# Designing a nanobody against an ASCH domain-containing protein

The target is a bacterial ASCH domain-containing protein: MNHLVFLEPRAMELEKILSGVKTMIAKEFDPARSNGHSVRPGDRLYFLRNKDECDLRVKATVVRVVPLINCLNEDLSQTLKEMQPKLQLTEEQFDFWSTTKQVLLVEFVSAQKITPIHVASNKITDRSDWIAFEDFSLITE

The starting nanobody, numbered sequentially rather than by an antibody scheme, is: QVQLQESGGGLVQAGGSLRLSCAVSGITVSKLQMYWYRQAPGKQRELVAIISTEGSTFYADSAKGRFTISRDNTKNTVYLQMDNLKPEDTAVYYCNALRRAGLYWGQGTQVTVSS

The two are predicted to dock like this:
């Protein structure tokens, strides 16, 4: 399975990923919605700088997926602090994820630049920061 | 050193029940968010259930209504009660914990459900 991942440019996430210091990313985990497009080890990630970017520039391979639930007395902020060496969250991002009810932490390896692949924005109907797809023909022209 | 050991697997007929145990050593189980995963032959490992440090639970769709994760702090053990078992539940079941030093996995316990 392949995934489009739209990054936060103000957080310099693409740069952190390419330098090798950031090897983990957080996403919302909603079990009520379905497991049909769950992220799994071996899946491929394709990073875009932001939602306005149409070119895939970086790929990586998923190696670990950690689901977390945020409960009343559970200190998700403590777990995120422990993962910060890999997550490299800004203060604003940390505050956001520490209050999110259900979080999926996705660890990846082998982040590398690729020859840019143009994404057809008219084929992307989902407004999510994270979009699963099986075949590049579904997202390219 | 944190160690996890699963037990309680075996052969059971469809419609039957099993209770899996995950004995935790090296840390108090109530300090951990604990997981059950399973891996069927030829398939990727999939999440089954989570129990938080506070006892809140999550279940994958395949487990809802049939499986129950629980914890006994006096025995430092996490359980997976599996009821109304189906042949598609046949897998190796793993317990898992995430802590500062990384992931801790048990060796797994085989569950086989005959039709």

All structures and binding outcomes below come from computation, and none has been measured.

## The CDR2 loop

The first mutant changes binder T to Y at position 53 and S to W at position 56. T53 has no lasting contact, while S56 rests against target C71. If these changes are applied, predicted binding goes down from that of the starting design, which remains the reference (the best design so far). The mutant cannot be placed reliably on the target, perhaps because one or both rings crowd the loop.

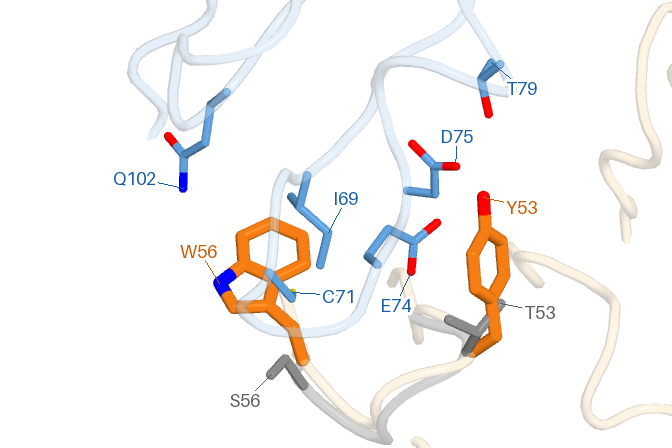
T to Y at 53 and S to W at 56, overlaid on the reference pose near target C71 and D75, with old side chains gray, new ones orange and target residues blue. Here and below, any dashes link polar atoms that lie close in one sampled model; the discussion ignores those that don't recur across predictions.

The next change is S to R at position 52, where the serine lies against target I69. For this binder, it hinders predicted binding. No dependable pose emerges, and arginine may be too large for the space.

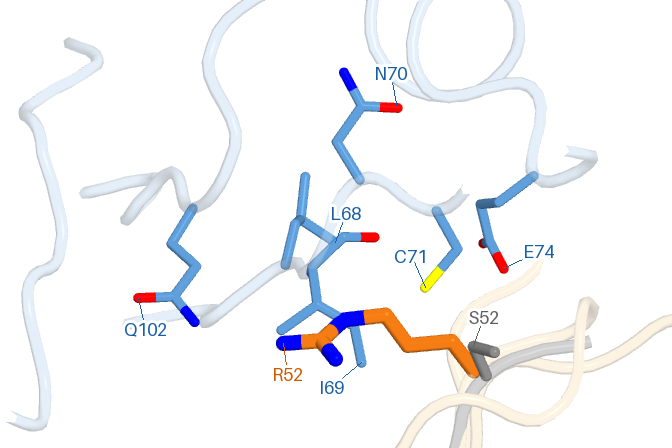
S to R at 52, overlaid on the reference pose near target I69 and N70.

Now T becomes L at position 57 and F becomes K at position 58. T57 grazes target I69, and F58 touches target F29, P31 and I69. Introduced into the reference, the pair produces a predicted loss in binding. The pose is uncertain. Lysine seems ill suited to this nonpolar patch, although the leucine may also contribute.

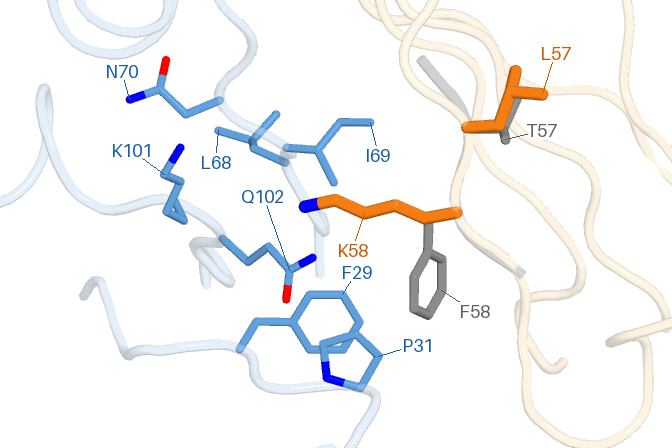
T to L at 57 and F to K at 58, overlaid on the reference pose near target F29, P31 and I69.

## The target strand from R64 to I69

In CDR3, L becomes Q at position 103, where the leucine leans on target R64. With this change, binding is expected to go up, and the mutant becomes the reference. Q103 hydrogen-bonds to R64. An amide can accept a bond from arginine's charged tip, as leucine cannot, which probably explains the gain.

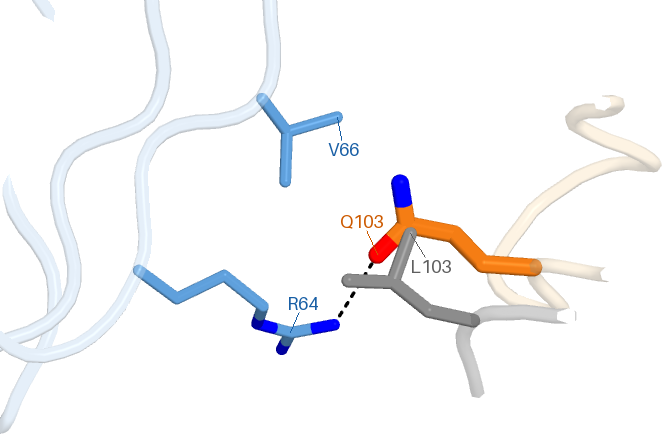
L to Q at 103, beside target R64 and V66.

The next mutant changes Y to R at position 35 in CDR1. The tyrosine lies against target P67 and hydrogen-bonds to its backbone. For this binder, the change greatly hinders predicted binding. No reliable pose remains. Arginine can donate hydrogen bonds, but it likely cannot replace an aromatic ring against proline.

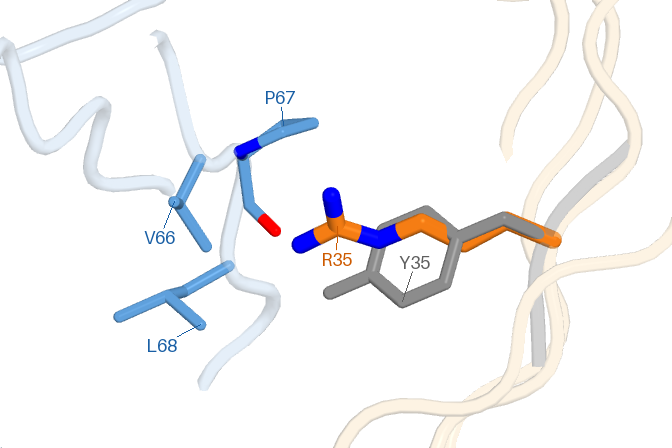
Y to R at 35, overlaid on the reference pose near target P67.

## Around the target's C71 loop and helix

Here E becomes R at position 54 and R becomes G at position 100. E54 touches target C71. R100 lies along target Q78 and E82, with its backbone bonded to target T79. Introduced into the reference, the changes produce a predicted gain in binding, and both are carried forward. R54 touches C71 and target N73, while G100 keeps the backbone bond. The long side chain at position 100 thus appears dispensable, but neither change can be credited alone.

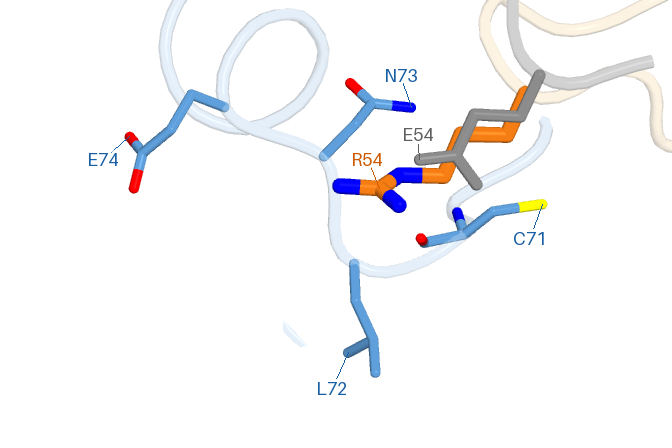
E to R at 54, beside target C71, L72 and N73.

The following mutant changes I to W at position 50 and A to V at position 101. I50 covers target P67 and I69. A101 sits against target E82 and M83, and its backbone bonds to E82. If both changes are applied, modelled binding drops sharply. The pose becomes unreliable, possibly because at least one site lacks room for added bulk.

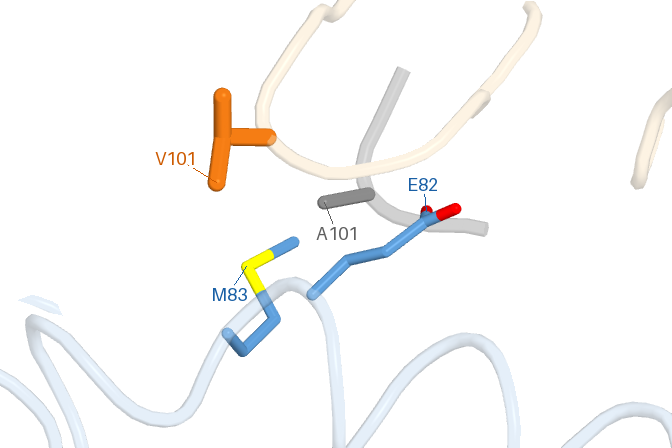
A to V at 101, beside target E82 and M83.

Next, Y becomes Q at position 35, replacing the ring that touches and bonds to target P67. For this binder, the change hinders predicted binding. Q35 only brushes P67. Binder Q33 gains a bond to the P67 backbone and binder Q44 meets target R40, but CDR3 loses its bonds to target T79 and R64 and the packing of A101 against target E82. The tyrosine probably helps seat the whole binder.

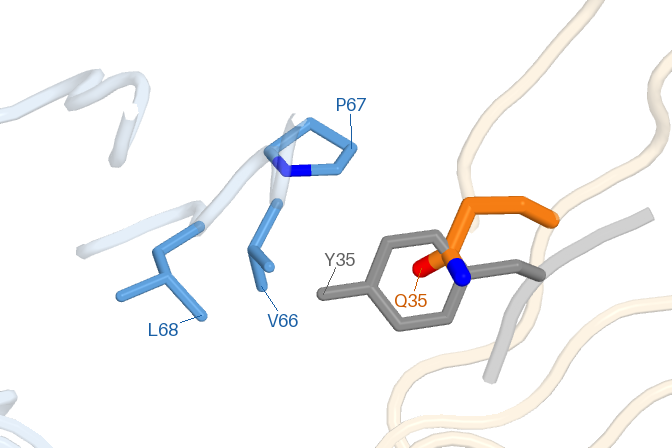
Y to Q at 35, beside target V66, P67 and L68.

Another mutant changes R to Y at position 54 and Q to W at position 103. R54 contacts target C71 and N73, and Q103 bonds to target R64. Introduced into the reference, the pair produces a computed loss in binding. Y54 scarcely reaches N73, and W103 rests on target V66. Losing the R64 bond is a plausible cause, though the changes are not separated.

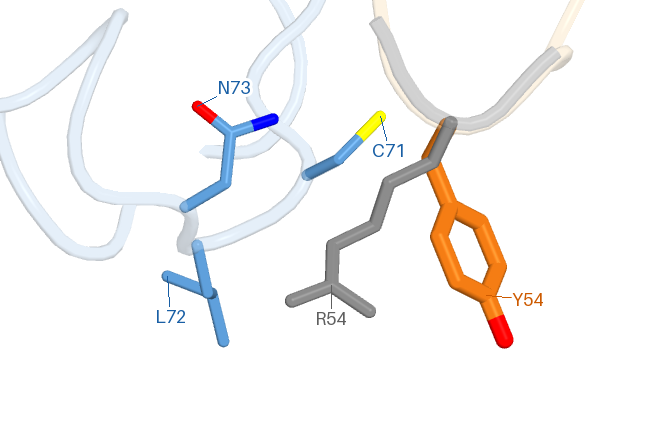
R to Y at 54, beside target C71, L72 and N73.

Now I becomes M at position 50, over target P67 and I69, and G becomes T at position 100, whose backbone bonds to target T79. With these changes, predicted binding falls steeply. No trustworthy pose results. Methionine may fit less snugly, or branched threonine may restrict the CDR3 backbone.

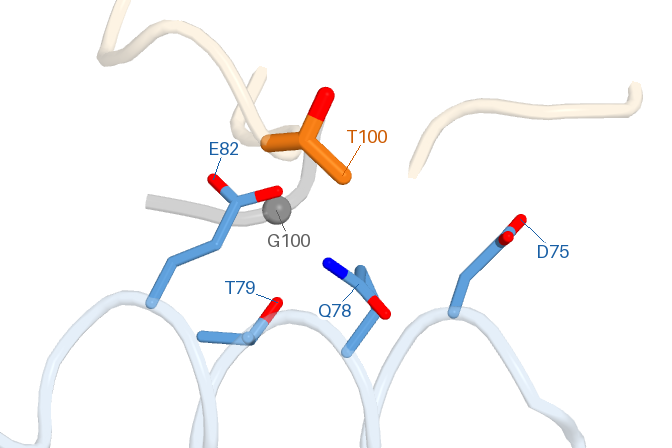
G to T at 100, overlaid on the reference pose near target Q78, T79 and E82.

The next changes are F to V at position 58 and G to H at position 102. F58 touches target F29 and P31, and G102 skims target E82. For this binder, the pair is predicted to be binding-neutral and is not kept. V58 contacts target P31 and I69, H102 finds no steady partner, and binder D61 gains a backbone bond with P31. A smaller nonpolar residue may suffice at position 58.

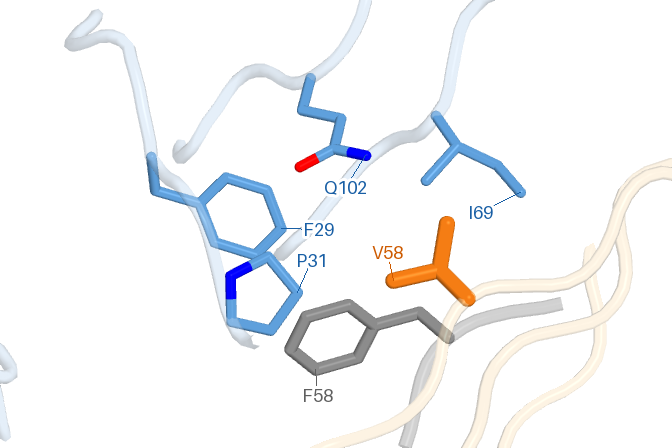
F to V at 58, beside target F29, P31 and I69.

## Where CDR1 and CDR2 meet the target

This mutant changes Y to R at position 35, S to D at position 52 and T to E at position 53. Y35 holds target P67, S52 touches target I69, and T53 lightly contacts target N73 and D75. Introduced into the reference, the changes produce a large predicted loss in binding. The pose is unresolved. R35 is very damaging alone, so little can be inferred about the acidic residues.

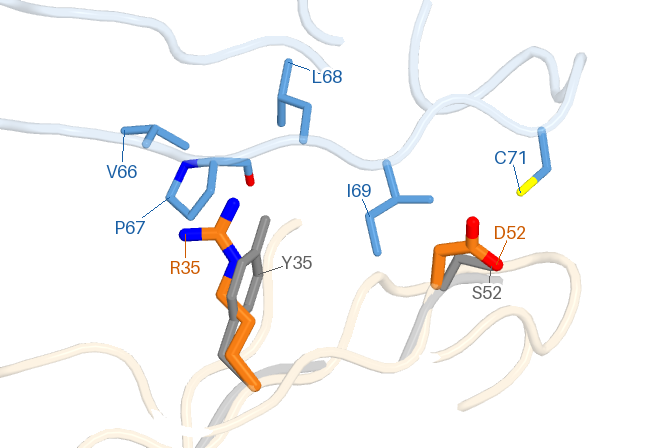
Y to R at 35 and S to D at 52, overlaid on the reference pose near target P67 and I69.

Next, K becomes L at position 31, where the lysine has no persistent target contact. If this change is applied, predicted binding stays flat, and the reference stands. L31 also lacks a partner, which likely explains the indifference, although binder L47 now touches target F29.

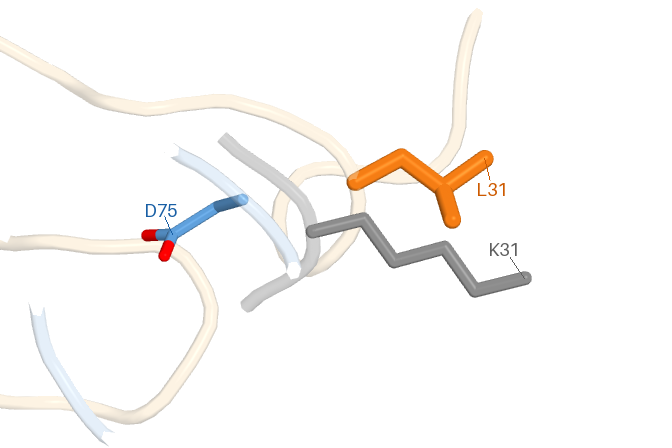
K to L at 31, near target D75.

K to L at position 31 is then combined with Q to I at position 33 and R to E at position 54. Q33 touches target I69 and bonds to its backbone, while R54 contacts target C71 and N73. For this binder, the combination helps predicted binding and becomes the reference. L31 still has no steady contact, and I33 just brushes target L68, C71 and D75. The restored E54 lies against target L72, near the like charge of D75. Binder I50, S52 and F58 lose contact with target P67, I69 and P31, respectively. These contacts do not explain the gain.

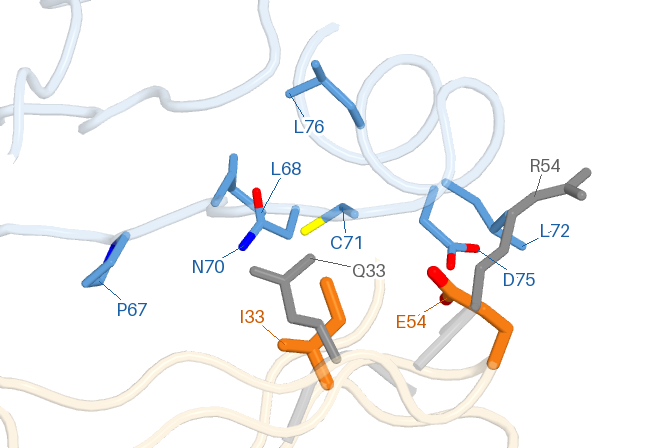
R to E at 54 and Q to I at 33, beside target L68, C71, L72 and D75.

The next change is S to D at position 56, where the serine grazes target N70. Introduced into the reference, it produces a large loss in modelled binding. The pose shifts: D56 meets target L72 and binder F58 regains target P31, but binder G100 loses its bond to target T79. A carboxylate may be poorly accommodated beside leucine and the already acidic binder E54.

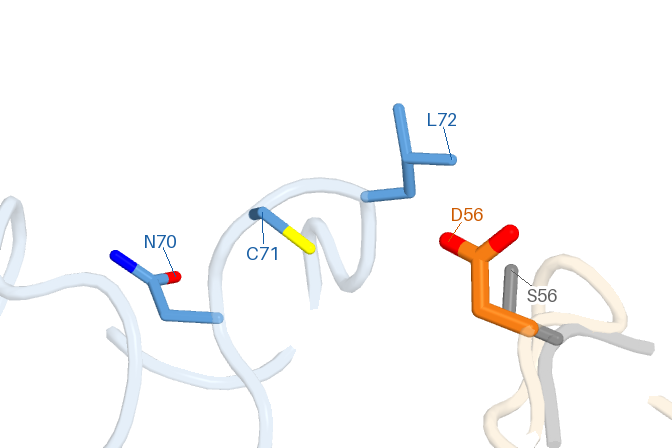
S to D at 56, beside target N70, C71 and L72.

Now I becomes Y at position 33, E becomes V at position 54, and A becomes N at position 101. I33 skims target L68, C71 and D75, E54 touches target L72, and A101 holds target E82 and M83. If these changes are applied, predicted binding goes far down. In a shifted pose, Y33 bonds to target D75 and the I69 backbone, V54 touches L72 and D75, and the N101 backbone bonds to target R64. Despite other new contacts, binder T53 leaves D75 and binder G100 loses its bond to target T79. Displacement of CDR3 from the helix probably outweighs the additions.

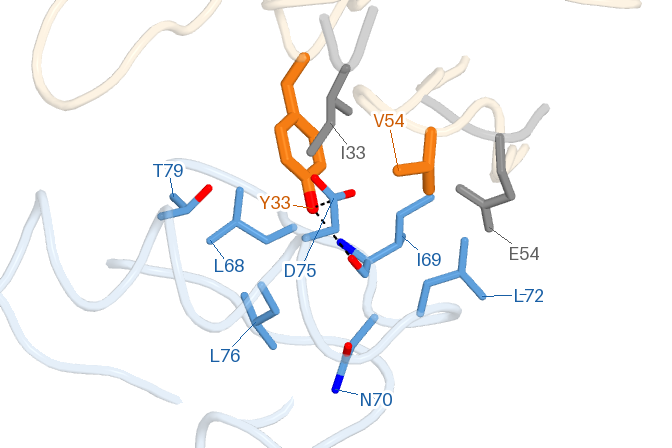
I to Y at 33 and E to V at 54, beside target I69, L72 and D75.

Another mutant changes S to T at position 52, where the serine lightly touches target N70 and C71. For this binder, the change severely hinders predicted binding. The mutant has no reliable pose. Every replacement tried here is larger than serine, suggesting that even an extra methyl group is too much.

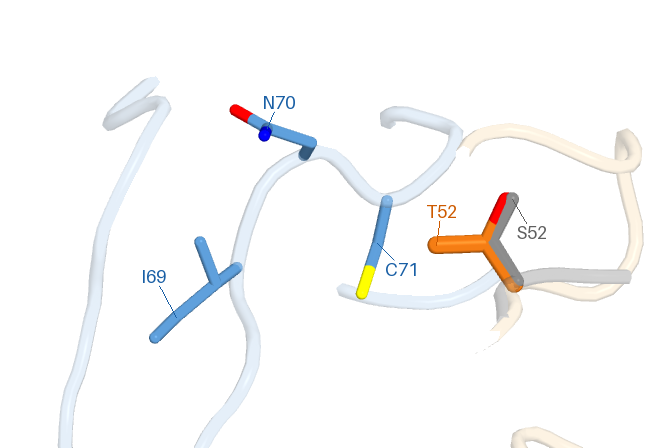
S to T at 52, overlaid on the reference pose near target I69, N70 and C71.

## The interface as a whole

The best design is the standing reference, which differs from the start by L31, I33, G100 and Q103. Its modelled interface is confident, and its predicted binding is far better than the start's.

Its sequence is: QVQLQESGGGLVQAGGSLRLSCAVSGITVSLLIMYWYRQAPGKQRELVAIISTEGSTFYADSAKGRFTISRDNTKNTVYLQMDNLKPEDTAVYYCNALRGAGQYWGQGTQVTVSS

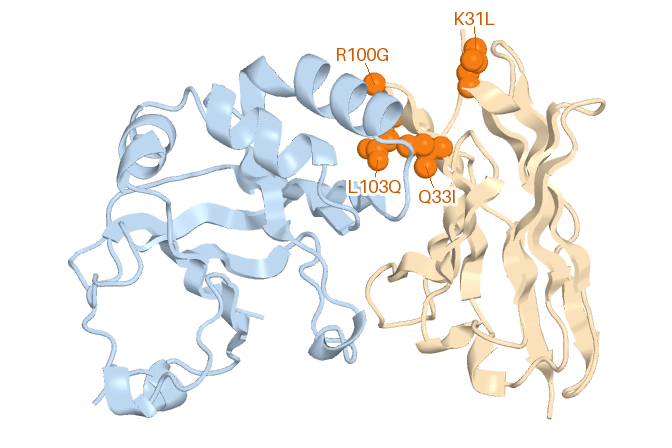
The final complex, with the target pale blue, the binder pale orange and side chains that differ from the start as orange spheres.

The predictions favor a binder that covers the target's nonpolar strand. Binder Y35 supplies a ring and a hydrogen bond at target P67. Around it, binder L47, I50, F58 and L98 provide nonpolar contact with target P67, I69, F29 and V66.

Polar contacts flank this center, with binder Q103 bonded to target R64 and binder T53 to target D75. Small residues at binder positions 100 and 101 appear to suit backbone bonding to target T79 and E82, though neither is tested alone.

The predictions argue against replacing binder Y35, enlarging S52 or placing aspartate at position 56. They also disfavor added contacts that come at the cost of CDR3's hold on the target helix.